Editing a minibinder against a bacterial multi-ubiquitin protein

The target is a bacterial multi-ubiquitin domain-containing protein: MNDEIEDVKDAIRSGRDVREHGPYLIQVGNDQLEYRPVKLEDPVPTGRQILEAAGYRPIEEHVVFQVLLSGLLEELRPDETTDLRTRGVEAFLIFRSDRSFRFELDGRIFEWGGTRISGLTLKKLAAVDLATYGVWLEVHRGEDQRIGDQELFDLSRPGVERFFTGIVETTEG

The starting design is a three-helix minibinder of 80 residues: ETLDERAWRAARTPEEKQAVVERFEKREAHFLSLLPYFAERMAEFAAEGDPGGLARVQGRFLFNRRVFVKSKAFLEREAQ

The site combines strand residues of the target, including Y133, F164 and I167, with loops carrying charged residues such as D106, E138 and R162. Below, residues numbered above 100 are the target's, and the rest are the binder's. All structures and outcomes are computed predictions, not measurements. Each mutant is built on, and compared with, the best design so far, called the baseline.

The first mutant is L34M+N64Q. On helix 2, L34 rests against the target's D106, and on helix 3, N64 hydrogen-bonds to the backbone of I167. How should this mutant rank in predicted binding? Above the starting design, so it becomes the baseline. M34 still meets D106, while Q64 only grazes Y133, T165, G166 and I167. These contacts don't explain the gain, and neither edit can be credited alone.

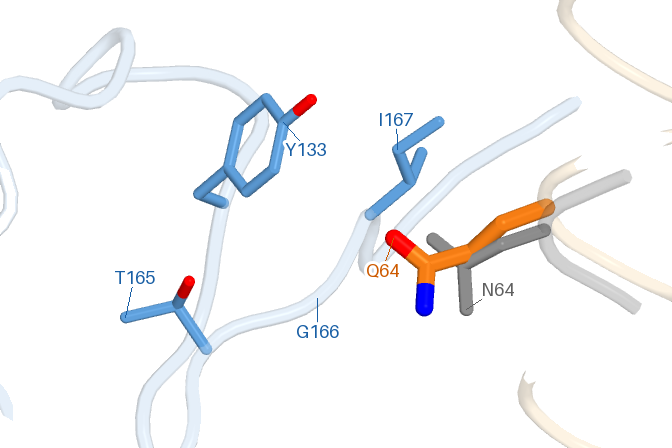
N64Q, with the old side chain in gray, the new one in orange, and target residues Y133, T165, G166 and I167 in blue. Dashes in these pictures mark polar contacts in a single prediction; a bond that most other predictions lack is treated as absent in the text.

R60, on helix 3, lies against the target's F164. What happens to affinity with R60M? Predicted affinity falls sharply, and the edit is dropped. The model cannot place this mutant with confidence. Methionine keeps a long, flexible chain, so arginine's charged head may be what is missed.

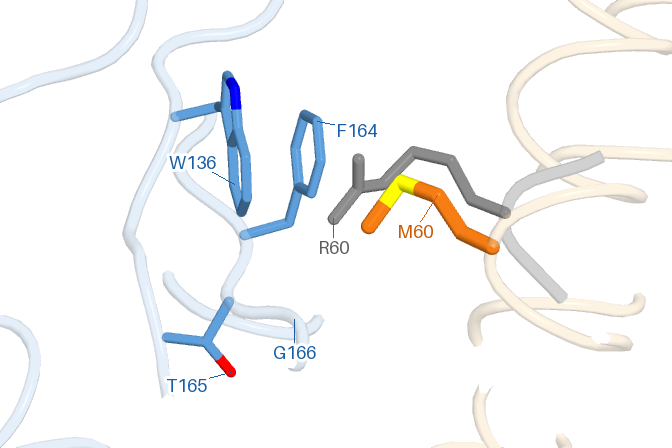
R60M near target residues W136, F164, T165 and G166.

Y37, on helix 2, sits against D106 and G107. Does Y37F tighten or loosen the modelled complex? It loosens it, so Y37 stays. The ring keeps both contacts, and L3 picks up T170. The missing hydroxyl may matter: Y37 hydrogen-bonds to E138 in the starting design, though that bond is not evident in this baseline.

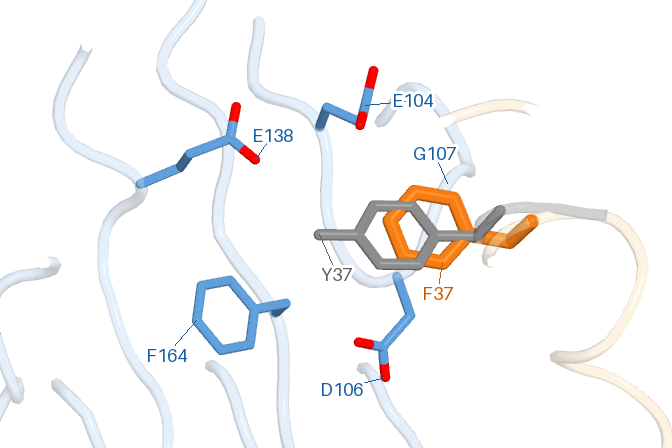
Y37F with target residues D106, G107 and E138.

K70, on helix 3, only brushes E172. Is K70D predicted to bind less well than the baseline? No, about as well, and the baseline stands. D70 makes no lasting contact with the target, which suggests the position is too peripheral for a charge reversal to count.

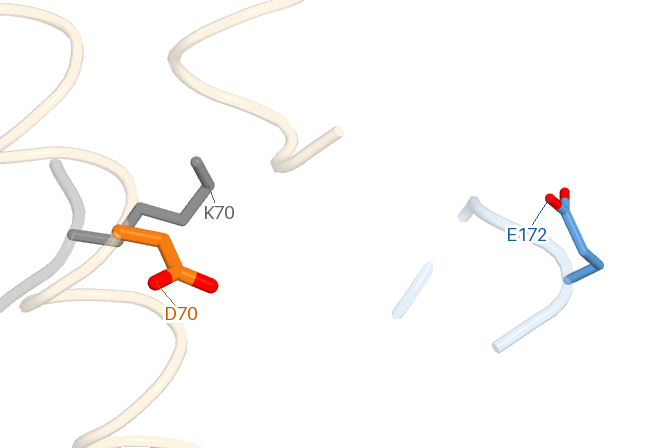
K70D beside the target's E172.

E48, on helix 2, hydrogen-bonds through its backbone to R141. Where should E48L rank in predicted binding? Below the baseline, so it is discarded. L48 has no consistent target contact. Losing the hydrogen bond, or a negative charge near the positive R141, could account for the drop.

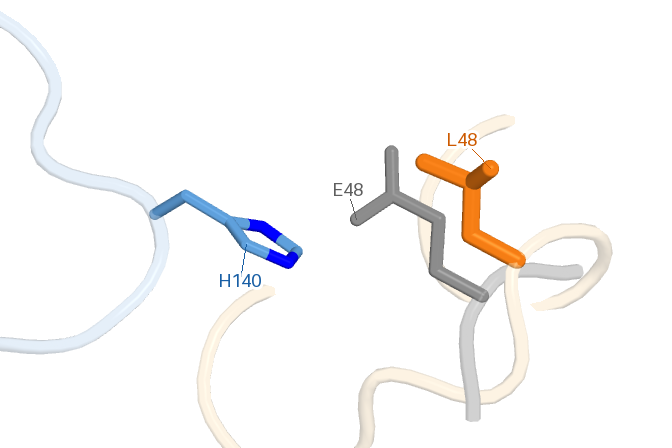
E48L near the target's H140.

F68, on helix 3, leans on I167. What does F68Y do to affinity? Predicted affinity rises, and the edit joins the baseline. Y68 itself has no stable contact with the target, but R27 now reaches I167, and Q64 meets G166 and hydrogen-bonds to the I167 backbone. The benefit may be indirect, with the more polar ring letting its neighbours settle onto the strand.

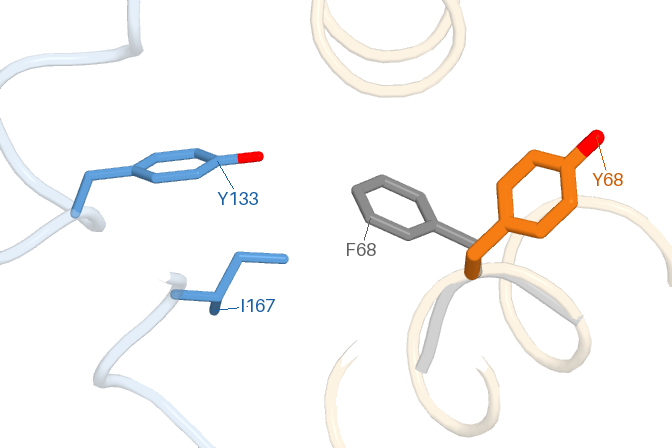
F68Y with target residues Y133 and I167.

Next is E1D+R60Q. E1, at the binder's N-terminus, makes a backbone hydrogen bond to T171, and R60 touches F164. Does the pair tighten or loosen the modelled complex? It loosens it greatly, and neither edit is kept. D1 only skims T171 and E172. Q60 still touches F164, now joined by Y37, while R27 loses I167. Given R60M, the lost arginine is the likelier cause, though this mutant cannot separate the edits.

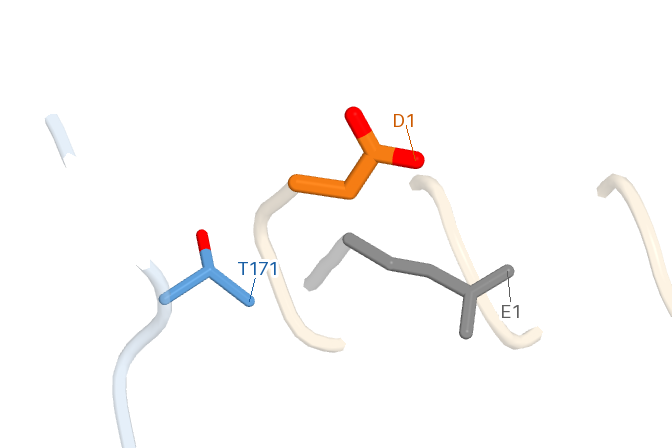
E1D beside the target's T171.

R27Y+R41Y replaces two arginines on helix 2. R27 lies against Y133 and I167, while R41 forms a salt bridge with E138 and presses against the like-charged R162. Is this mutant expected to bind less well? Yes, far less well, so the baseline holds. Y27 keeps both partners, R23 gains T132, and H30 gains a hydrogen bond to Y133. Y41 touches R162 and hydrogen-bonds to E104 and the G107 backbone. The lost salt bridge may outweigh all these additions, but neither edit is tested alone.

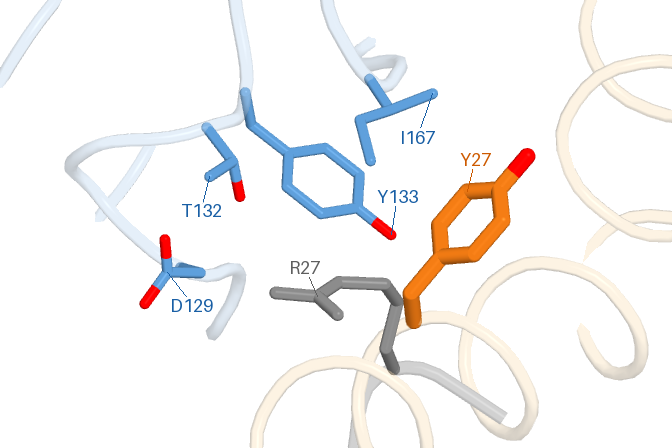
R27Y among target residues D129, T132, Y133 and I167.

R60Y puts a ring where arginine meets F164. How should it rank in predicted binding? Below the baseline, so R60 remains. Y60 touches W136 and D144 as well as F164, H30 gains Y133, and Y37 gains F164. The wider contact apparently fails to replace arginine, whose charge may suit the neighbourhood of the acidic D144.

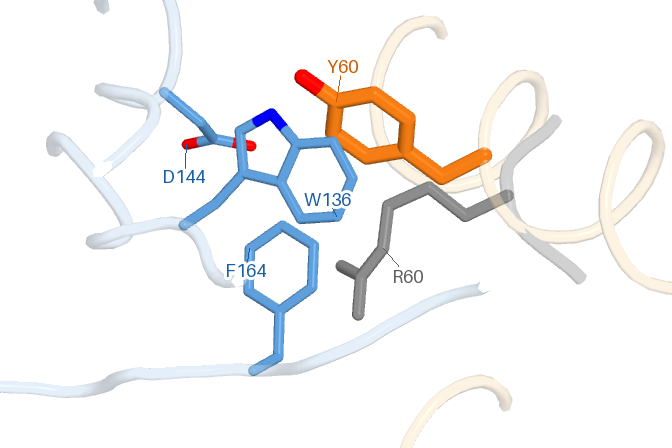
R60Y with target residues W136, D144 and F164.

M34 rests against D106. What happens to affinity when M34F is introduced? Predicted affinity falls steeply, and M34 is retained. No reliable arrangement of the complex emerges, so there are no contacts to read. Perhaps a rigid ring cannot fit against this loop as a flexible chain does.

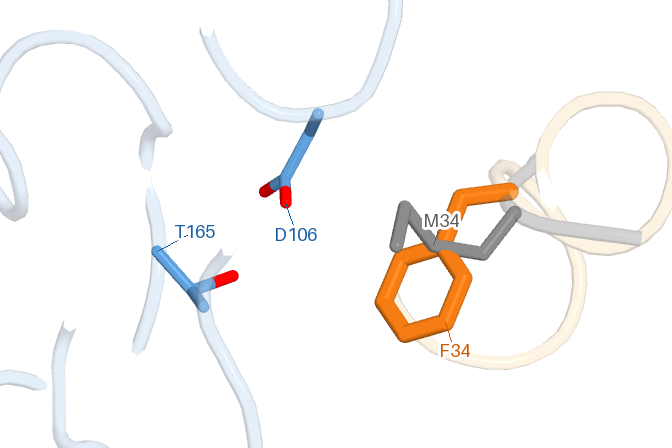
M34F near target residues D106 and T165.

R27K keeps the positive charge at the position facing Y133 and I167. Does it tighten or loosen the modelled complex? Neither to any clear degree, and the baseline is unchanged. K27 keeps Y133 and trades I167 for the acidic D129, seemingly an even exchange.

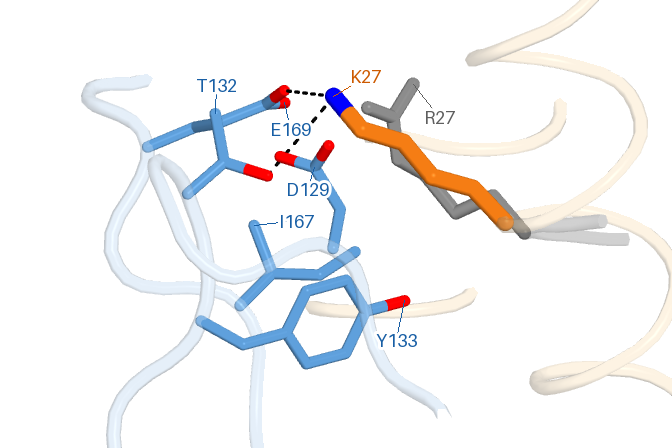
R27K with target residues D129, Y133 and I167.

R27F removes the charge from that same contact with Y133 and I167. Is it predicted to bind less well than the baseline? No, better, and it is carried forward. F27 keeps both partners, R23 gains T132, and H30 settles against Y133 with a hydrogen bond, although Q64 no longer nestles against I167. A nonpolar ring plausibly suits this aromatic and aliphatic patch. The same R23 and H30 gains appear with R27Y+R41Y, which casts more suspicion on R41Y there.

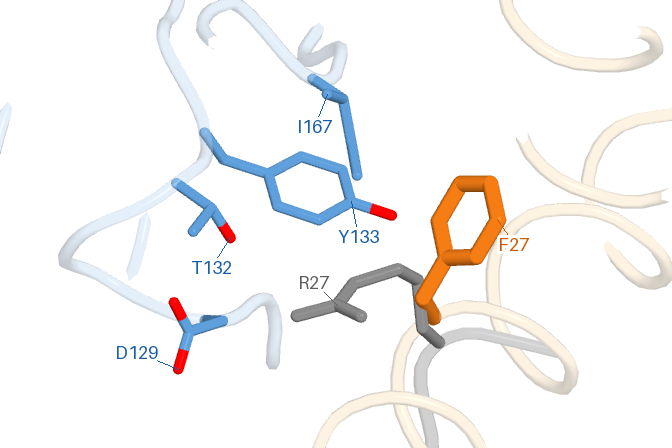
R27F among target residues D129, T132, Y133 and I167.

F27W enlarges the ring that now lies against Y133 and I167. Where should it rank in predicted binding? Below the baseline, so F27 stays. W27 touches the same pair, and Q64 rests against I167 again but loses its hydrogen bond to that residue's backbone. The bulkier ring may nudge Q64 out of position.

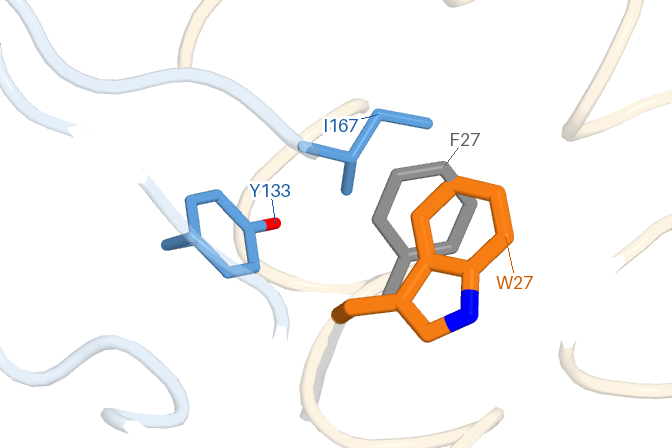
F27W with target residues Y133 and I167.

M34Y+R41Q changes both the methionine against D106 and the arginine paired with E138. What happens to affinity? It is predicted to fall a long way, and both edits are dropped. Y34 still meets D106, but Q41 makes only glancing contact with E104 and E138. F63 loses I167, while L3, F45 and R56 gain contacts. Either edit could be responsible, since a ring at 34 and a lost salt bridge at 41 each feature in earlier large setbacks.

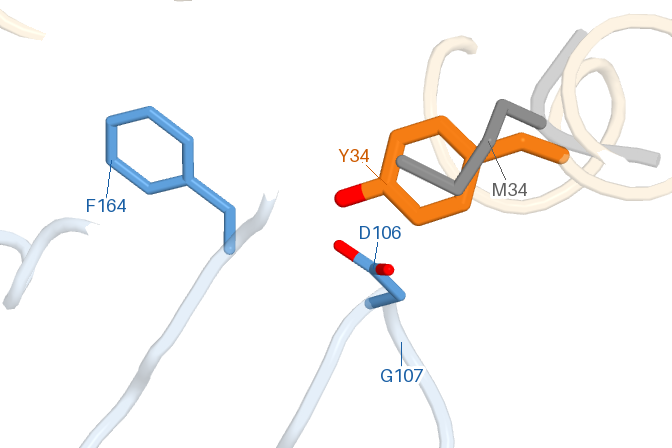
M34Y near target residues D106, G107 and F164.

In L3F+K26A, the outgoing L3, on helix 1, touches T132 and E169, and K26, on helix 2, touches V128. Does the modelled complex tighten or loosen? It stays about the same, and the edits are not adopted. F3 keeps only T132, and A26 has no regular partner. R23 loses T132, and H30 loses its hydrogen bond to Y133. These contacts may be dispensable, unless the two edits offset each other.

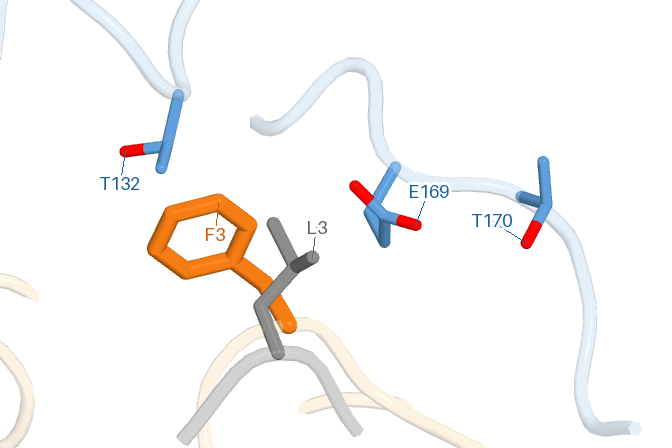
L3F with target residues T132, E169 and T170.

E40, on helix 2, has no persistent contact with the target. Is E40R expected to bind less well? No, about as well, and the baseline stays. R40 comes close to the like-charged R162, while Y37 gains contact with D106. Any repulsion seems small or compensated.

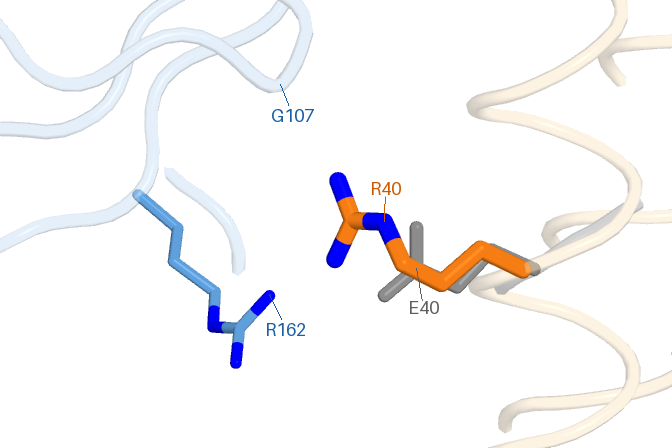
E40R near target residues G107 and R162.

The best design overall carries R27F+L34M+N64Q+F68Y. It ranks far above the start in predicted binding, and its interface is modelled with confidence.

Its sequence is: ETLDERAWRAARTPEEKQAVVERFEKFEAHFLSMLPYFAERMAEFAAEGDPGGLARVQGRFLFQRRVYVKSKAFLEREAQ

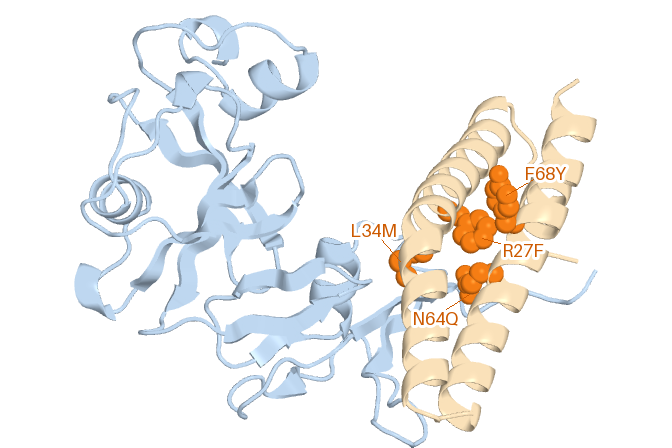
The final complex, with the target in pale blue, the binder in pale orange, and side chains that differ from the start as orange spheres.

The predictions favor a binder that covers the target's exposed strand residues with helices 2 and 3 and pairs charges with its loops. Against Y133 and I167, position 27 does best with phenylalanine, ahead of arginine, lysine and tryptophan. M34 against D106 and Q64 bonded to the I167 backbone are favored as a pair, and tyrosine at 68 appears to help indirectly. In the final model, H30 also hydrogen-bonds to D106, Y133 and T165, F63 covers I167, and E44 pairs with R162, though none of these three is tested by an edit.

The predictions also favor keeping arginine at 60 against F164, tyrosine at 37, glutamate at 48 and, on the evidence of paired edits only, arginine at 41 opposite E138. Positions 3, 26, 40 and 70 tolerate the changes tried. The things to avoid are an aromatic ring at 34, an oversized ring at 27, and giving up R60 or R41, even for a side chain that touches more of the target.